User: The target is endoribonuclease YbeY from Paracoccaceae.

Target sequence: MSLSFEFVIEDNRWDAQNLAEIGARVGTSLSAHLIFPEDASAVVMACGDEEIAQLNKDFRSKLQPTNVLSWPSTDLVSDVAGQVPTLAFDPELGDIAMSFETCTGEAEAAGIAIADHVTHLLIHASLHLLGYDHIKDMDAELMEEIEIDVLAKLGISNPYDIHDETQ

Starting minibinder: SKYAIMRPVIRFLRALRKYLFENGVFDDEDDLSDFIRSLFVYFYRLLFGGDDEDELDEFFYDY

This is the structural model for those sequences.
């Protein structure tokens, strides 16, 4: 079964972005690359800077908005650098929030399609729900490798690939 | 795990925040945020003892 996303639209500016299609493509591509429990799902709050800053203020003692936040239902993180996380067994993976202003501003500043940027951020946040992180170098390499591979299957350029061929 | 227990707490507090805001219980959003934050810390301490508050930020991942 593919990973699915339940989008909760808190900011109607997201209506133009066809999130259902983005979510379906991401869920299919991630499910071809990783192992999920049957009926795996995540909830995505499609919001704005105001709403995501409230989450930061209420729960993280931070004041500024960010592009994406995620909070998993299960701690799947491995203690061993570079080791894959524990496989998810709970079909409810967790929650994601995405800010319209920050996400679209980043896409415009980078000169990339908003849909491609949103696709990348949704993949990135989903990997966090699965216990991937990027604090240690070996963990970052593992996580970025999955992101690059999944994005490539969706026809999206490697967001990390300005120096890939220097070796 | 702490994640499994705190996720429903976060969902409850988000719903509570929305309810309190919509019913005008607080005039100042900073006071509302302070109230919600204090409940989050209270539930964490109630459920896990006097654990370090810095661990609360670990339930969330930004980019």
């Amino acid at each position: 079964m593919s990973l699915s996303f339940e989008f909760v639209i808190e900011d109607n500016r997201w209506d133009a972005q066809n999130l259902a299609e983005i979510g379906a493509r991401v869920g299919t591509s991630l499910s071809a690359h990783l192992i999920f429990p049957e009926d795996a799902s995540a909830v995505v709050m499609a919001c704005g800077d105001e709403e995501i800053a409230q989450l930061n203020k209420d729960f993280r003692s931070k004041l500024q908005p960010t592009n994406v936040l995620s909070w998993p239902s299960t701690d799947l993180v491995s203690d061993v650098a570079g080791q894959v996380p524990t496989l998810a067994f709970d079909p409810e993976l967790g929650d994601i929030a995405m800010s319209f202003e920050t996400c679209t501003g980043e896409a415009e500043a980078a000169g990339i399609a908003i849909a491609d940027h949103v696709t990348h951020l949704l993949i990135h946040a989903s990997l966090h729900l699965l216990g991937y992180d990027h604090i240690k170098d070996m963990d970052a390499e593992l996580m970025e490798e999955i992101e690059i591979d999944v994005l490539a299957k969706l026809g999206i350029s490697n967001p990390y690939d300005i120096h890939d061929e220097t070796q | 795990s702490k994640y499994a227990i705190m996720r429903p707490v976060i969902r409850f507090l988000r719903a509570l925040r929305k309810y309190l805001f919509e019913n005008g219980v607080f005039d100042d959003e900073d006071d509302l945020s302070d109230f919600i934050r204090s409940l989050f810390v209270y539930f964490y301490r109630l459920l896990f003892g006097g654990d370090d508050e810095d661990e609360l930020d670990e339930f969330f991942y930004d980019y």

All structures and binding changes discussed here are computed predictions, not experimental observations.

What happens when the binder takes Leu13→Ile and Phe60→Val?

Expert: Computed binding goes down sharply, so the starting design remains the current lead. Originally, both binder residues rest against target Phe59, and Phe60 also meets target Arg60 and Trp71. The mutant cannot be placed reliably, leaving its contacts unknown. Valine may be too small to replace the ring, but either mutation could be responsible.

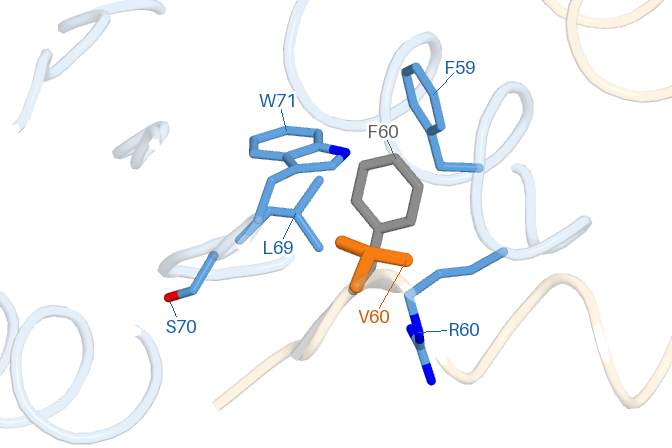
Binder Phe60→Val, with the old side chain gray, the new one orange, and target residues including Phe59, Arg60 and Trp71 blue. The close-ups each come from a single predicted structure, whose polar contacts are dashed; the text goes by what most predictions agree on, which may be fewer bonds.

User: What about Arg14→Trp with Phe59→Val, at the binder's own position 59?

Expert: Predicted binding is about the same, and neither mutation is kept. Tryptophan preserves arginine's contacts with target Met45 and Leu55 but trades Phe59 for Glu51 and Gln54, perhaps an even exchange. Binder residue 59 only grazes the target in either form.

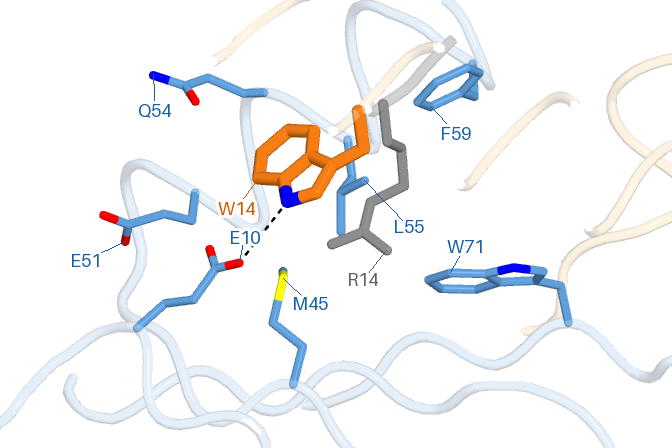
Binder Arg14→Trp among target Met45, Glu51, Gln54, Leu55 and Phe59.

User: And binder Phe59→Leu alone?

Expert: The modelled interface improves, making this candidate the current lead. Like phenylalanine, leucine at this spot in the third helix just brushes target Ser70, Trp71 and Pro72, so the contacts do not explain the gain.

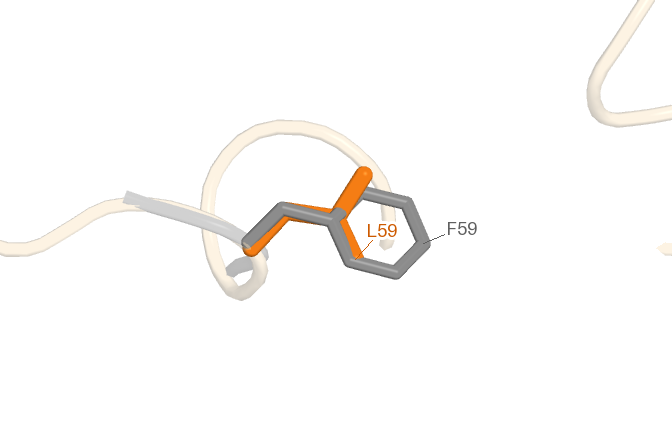
Binder Phe59→Leu, with no target residue near enough to draw.

User: How do Arg7→Lys and Phe60→Asp fare?

Expert: They are predicted to weaken binding greatly and are dropped. In the current lead, Arg7 forms salt bridges with target Glu92 and Asp95, while Phe60 nestles among target Phe59, Arg60, Leu69 and Trp71. No dependable bound arrangement emerges for the mutant. Burying aspartate's charge among largely nonpolar groups is probably costly, though lysine's shorter reach could also matter.

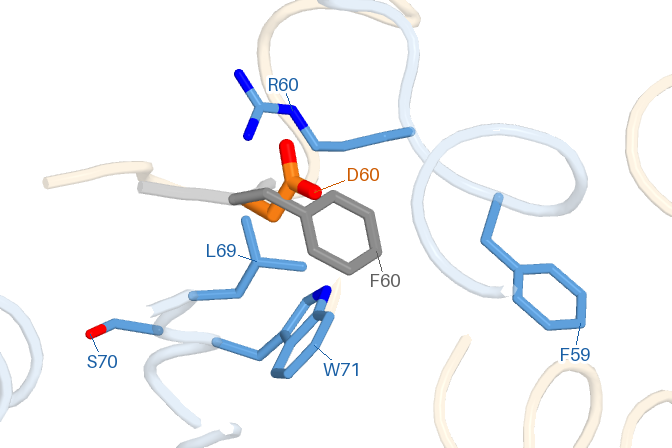
Binder Phe60→Asp beside target Phe59, Arg60, Leu69 and Trp71.

User: What do Arg14→Met and Asp31→Glu do?

Expert: Computed binding goes up, and both join the current lead. In the first helix, methionine gives up arginine's salt bridge to target Glu10, keeps contact with Leu55 and Phe59, and adds Trp71. A flexible, nonpolar chain plausibly suits that greasy patch. Salt bridges also appear from binder Arg11 to target Asp95 and from binder Asp57 to target Arg60. Binder residue 31 has no lasting contact either way, but its contribution cannot be separated out.

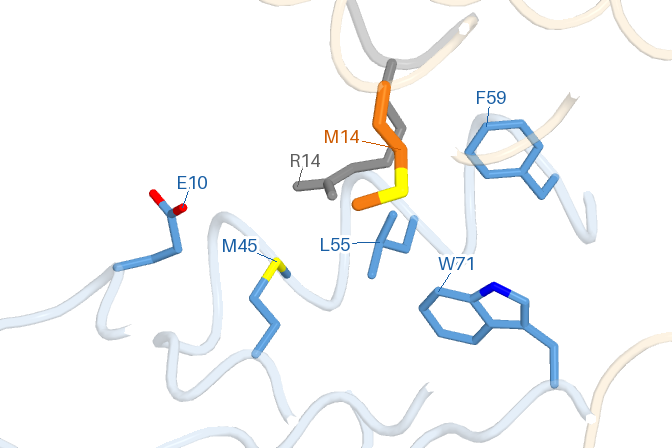
Binder Arg14→Met with target Glu10, Leu55, Phe59 and Trp71.

User: How about Ser1→Asn with Phe21→Lys?

Expert: This candidate is predicted to bind more tightly and becomes the current lead. The binder's first residue skims target Ser73, Thr74 and Asp75 before and after. Phe21 makes no stable contact, whereas Lys21 lightly touches target Glu50 and Gln54. A positive charge near that glutamate might help, but such faint contacts leave the cause unclear.

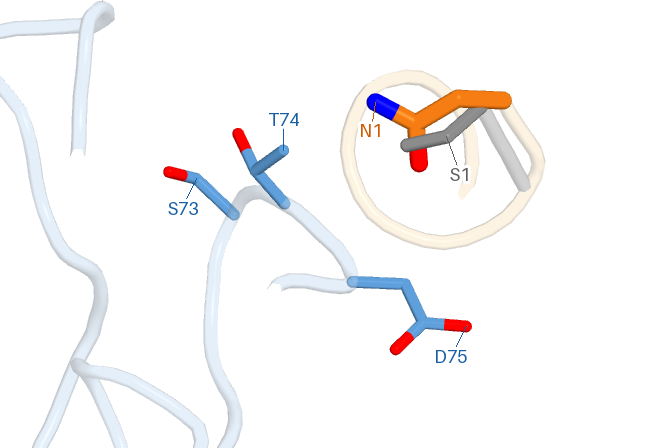
Binder Ser1→Asn near target Ser73, Thr74 and Asp75.

User: What does Ile36→Lys do?

Expert: The modelled interface deteriorates badly, so isoleucine stays. From the second helix, both residues lean against target Asp58, and lysine adds a salt bridge to it. However, binder Arg17 loses its own bridge to that aspartate. The new charge may simply displace an existing partner while costing nonpolar surface.

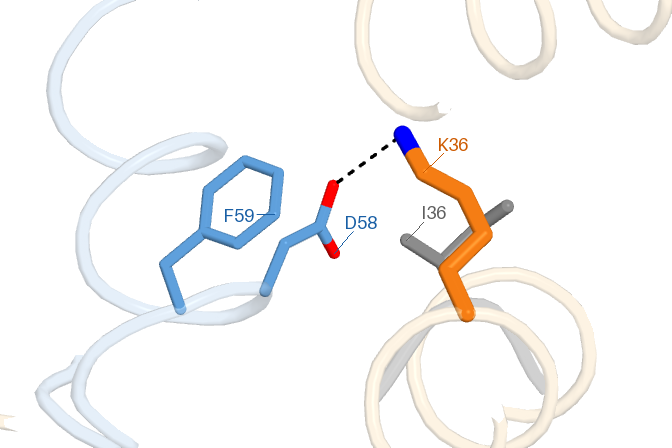
Binder Ile36→Lys beside target Asp58 and Phe59.

User: And Asn1→Glu together with Ser33→Asn?

Expert: Computed binding goes down steeply, and the pair is discarded. Glu1 gains a hydrogen bond to the backbone of target Asp75 but brings like charges together. Ser33 touches target Lys57 and hydrogen-bonds to Asp58, whereas asparagine bonds to Gln54 instead. Binder Asp30 also loses its salt bridge to target Lys57, and binder Arg37 changes hydrogen-bond partners. Both repulsion and a disturbed polar network could contribute.

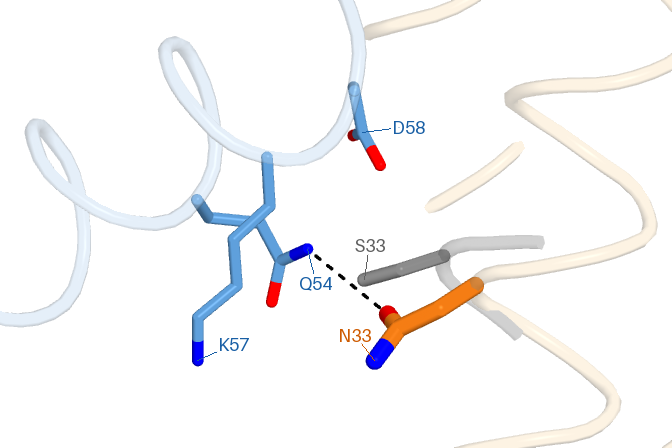
Binder Ser33→Asn with target Gln54, Lys57 and Asp58.

User: What happens with Lys21→Arg?

Expert: Computed binding is essentially unchanged, and the current lead keeps lysine. Either positive side chain makes only glancing contact with target Glu50 and Gln54, suggesting that this edge of the interface hardly distinguishes them.

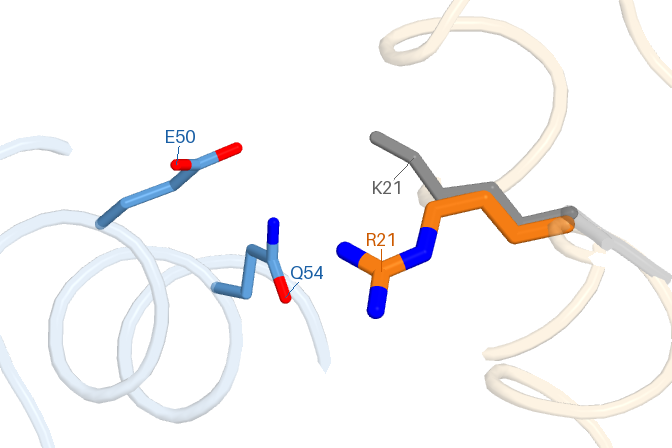
Binder Lys21→Arg near target Glu50 and Gln54.

User: How does a candidate with Ser33→Tyr and Asp62→Gln fare?

Expert: It is predicted to bind far more weakly and is set aside. Tyrosine lies against target Lys57 and Asp58 without serine's hydrogen bond, and the salt bridges from binder Arg17 and Asp30 disappear. In the binder's tail, glutamine replaces the salt bridge to target Arg60 with a hydrogen bond, and backbone hydrogen bonds to target His128 and His134 are lost. Crowding at binder position 33 and lost charge at 62 are both plausible causes.

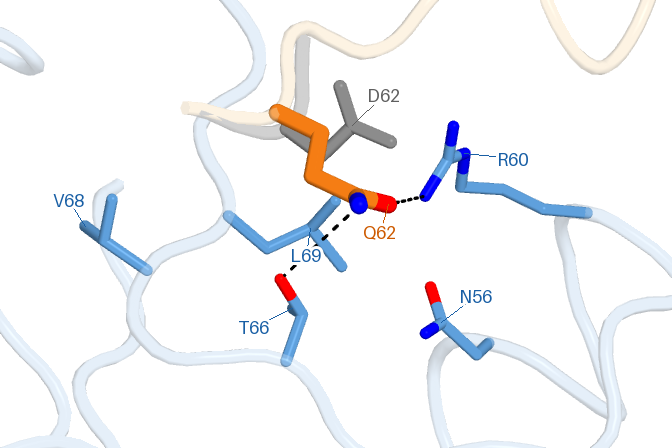
Binder Asp62→Gln with target residues including Arg60 and Thr66.

User: What about Tyr3→Leu and Phe40→Leu?

Expert: Together they are predicted to diminish binding severely, so both aromatics stay. Tyr3 stretches along target Pro72 through Asp75, while leucine reaches only Thr74 and Asp75. Binder Leu40 still meets target Phe59, but without ring-to-ring contact. The smaller side chains probably cover less of the target, though their individual effects are unresolved.

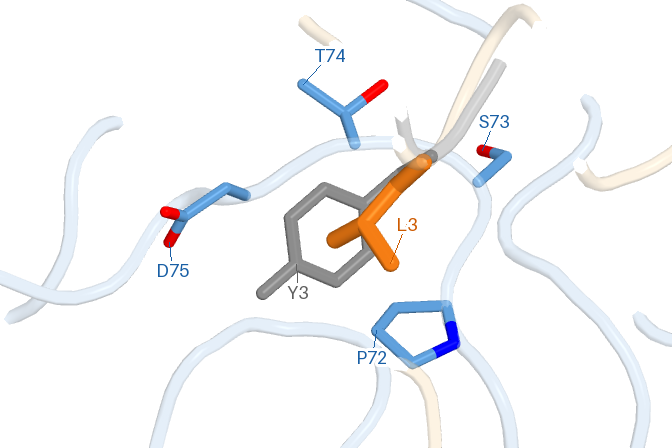
Binder Tyr3→Leu along target Pro72, Ser73, Thr74 and Asp75.

User: And Ile10→Arg?

Expert: There is a large drop in computed binding, and isoleucine is retained. Ile10, in the first helix, sits against target Phe59 and Trp71. Arginine keeps those neighbours and adds a salt bridge to target Asp95. That pairing may not repay the cost of drawing a charged group out of water into a hydrophobic patch.

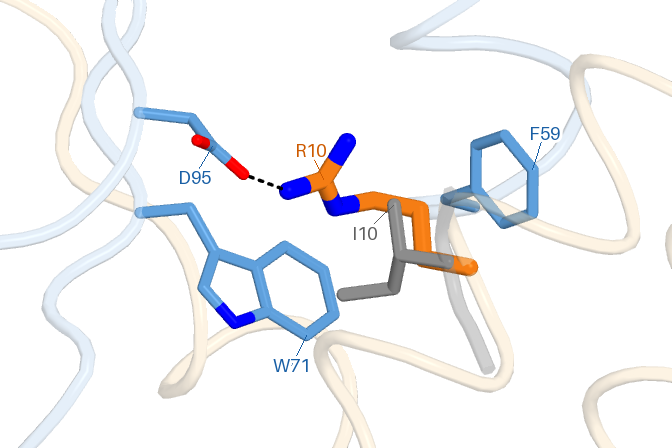
Binder Ile10→Arg with target Phe59, Trp71 and Asp95.

User: What does Phe40→His do?

Expert: The modelled interface deteriorates, leaving the current lead in place. Histidine still touches target Phe59, but its smaller, more polar ring is probably a poorer partner. Elsewhere, binder Asp57 loses its salt bridge to target Arg60, and binder Phe60 loses contact with target Leu69.

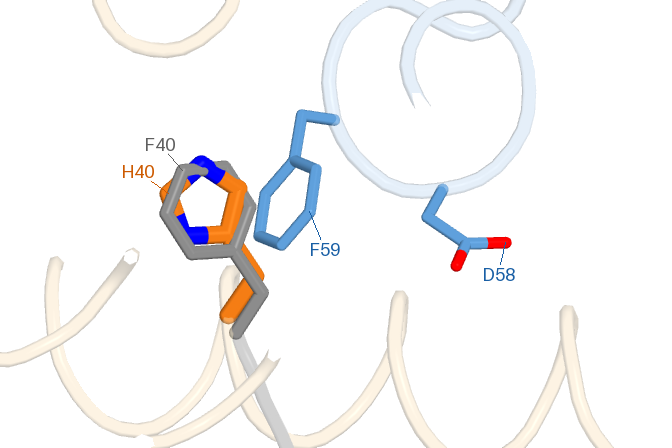
Binder Phe40→His beside target Asp58 and Phe59.

User: And Phe40→Trp?

Expert: This mutation is also predicted to weaken binding and is not kept. Tryptophan maintains contact with target Phe59 and adds a hydrogen bond to its backbone, so the contacts do not readily explain the loss. Taken with histidine, it suggests that phenylalanine's size and nonpolar character suit this site.

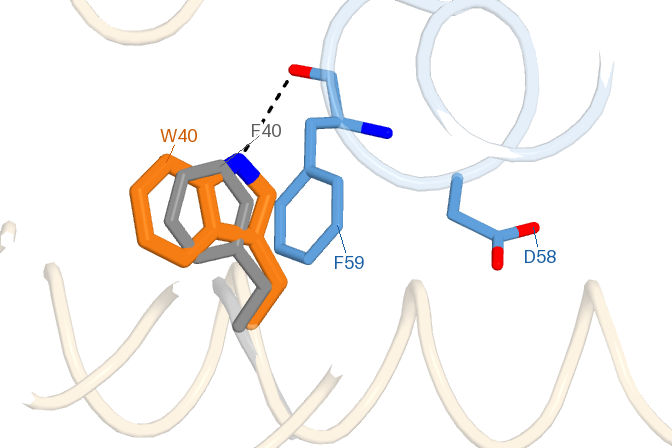
Binder Phe40→Trp beside target Asp58 and Phe59.

User: What comes of Arg45→Ser with Leu56→Ile?

Expert: The pair is predicted to boost binding and enters the current lead. Neither position, in the second and third helices respectively, engages the target consistently before or after. Binder Asp62 shifts its packing from target Arg60 to Thr66 while keeping its salt bridge to Arg60, but that offers no clear explanation.

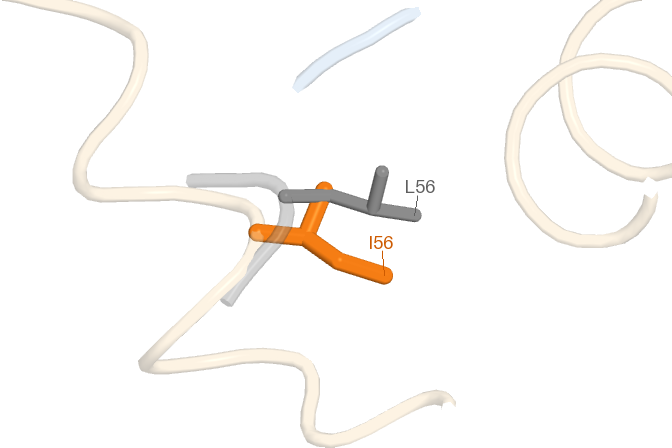
Binder Leu56→Ile, with no target residue near enough to draw.

User: How about Tyr3→Arg and Met14→Phe?

Expert: Computed binding goes down, and neither is adopted. Arg3 follows the same target loop as tyrosine, adding contact with Ser73. Phe14 keeps target Leu55 but exchanges Phe59 and Trp71 for Met45 and Glu51. Leaving those aromatics may hurt, although the earlier candidate with Trp14 leaves target Phe59 without a net penalty, and Arg3 could be responsible.

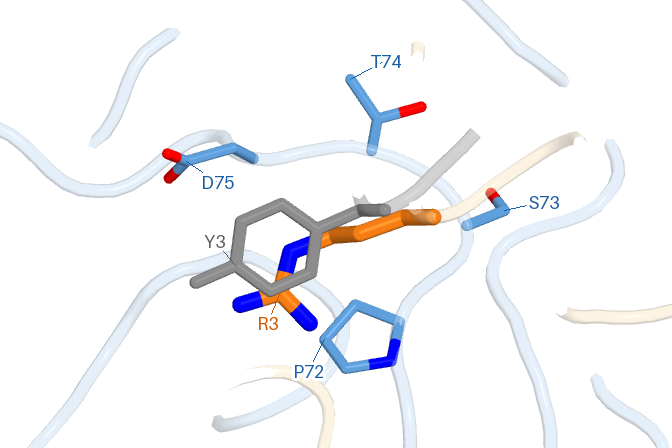
Binder Tyr3→Arg along target Pro72, Ser73, Thr74 and Asp75.

User: What happens with Ile10→Leu?

Expert: The candidate is predicted to bind more weakly, so Ile10 remains. Both isomers contact target Phe59 and Trp71, and binder Ile36 even gains contact with target Phe59. The contacts do not account for the decline; isoleucine's branching may simply fit the rings better.

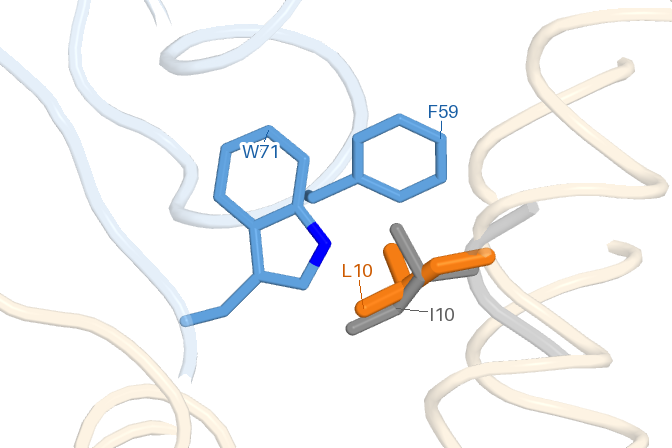
Binder Ile10→Leu against target Phe59 and Trp71.

User: And Ser33→Gln?

Expert: The modelled interface deteriorates, and serine stays. Glutamine still touches target Lys57 but hydrogen-bonds to its backbone instead of to Asp58. Binder Asp30 loses its salt bridge to target Lys57, and binder Arg37 no longer rests on target Asp58. That bridge also vanishes in the candidates with Asn33 and Tyr33, suggesting that larger side chains disrupt this network.

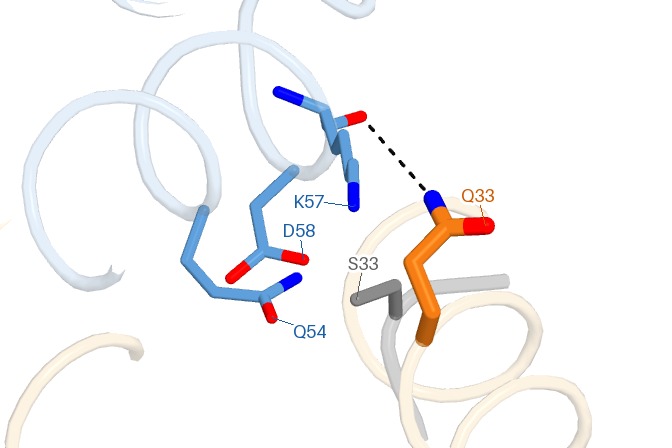
Binder Ser33→Gln with target Gln54, Lys57 and Asp58.

User: Which design comes out best overall?

Expert: It is the one carrying Ser1→Asn, Arg14→Met, Phe21→Lys, Asp31→Glu, Arg45→Ser, Leu56→Ile and Phe59→Leu. It is predicted to bind far more tightly than the starting design, and its interface is modelled with confidence.

Its sequence: NKYAIMRPVIRFLMALRKYLKENGVFDDEDELSDFIRSLFVYFYSLLFGGDDEDEIDELFYDY

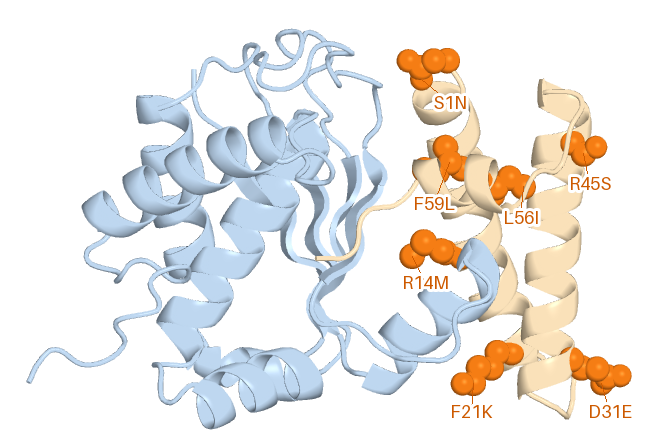
The whole final complex, with the target pale blue, the binder pale orange, and side chains that differ from the start as orange spheres.

User: What does this target want from a binder?

Expert: The predictions favor a well-fitted nonpolar surface around target Phe59 and Trp71, supplied by binder Ile10, Leu13, Met14, Phe40 and Phe60. Single mutations support isoleucine over leucine or arginine at position 10, and phenylalanine over histidine or tryptophan at 40. Support for Leu13, flexible Met14 and aromatic Phe60 comes only from paired mutations.

Around that core, the favored design matches charges. Binder Arg7 and Arg11 meet target Asp95, with Arg7 also reaching target Glu92. Binder Arg17 pairs with target Asp58, binder Asp30 with target Lys57, and binder Asp57 and Asp62 with target Arg60. Small, hydrogen-bonding serine is preferred at binder position 33.

The binder's ends extend the modelled interface with aromatic rings. Tyr3 lies along the target loop around Thr74, Tyr61 meets target Pro72 and His128, and Tyr63 reaches target His120, Leu121 and His124, though no candidate varies the tail tyrosines.

The predictions argue against charge in or beside the hydrophobic patch, even when it creates a salt bridge, as at binder positions 10 and 36, and against extra bulk at 33. They favor preserving the core and its polar network while varying positions with little direct contact, where most of the retained mutations lie.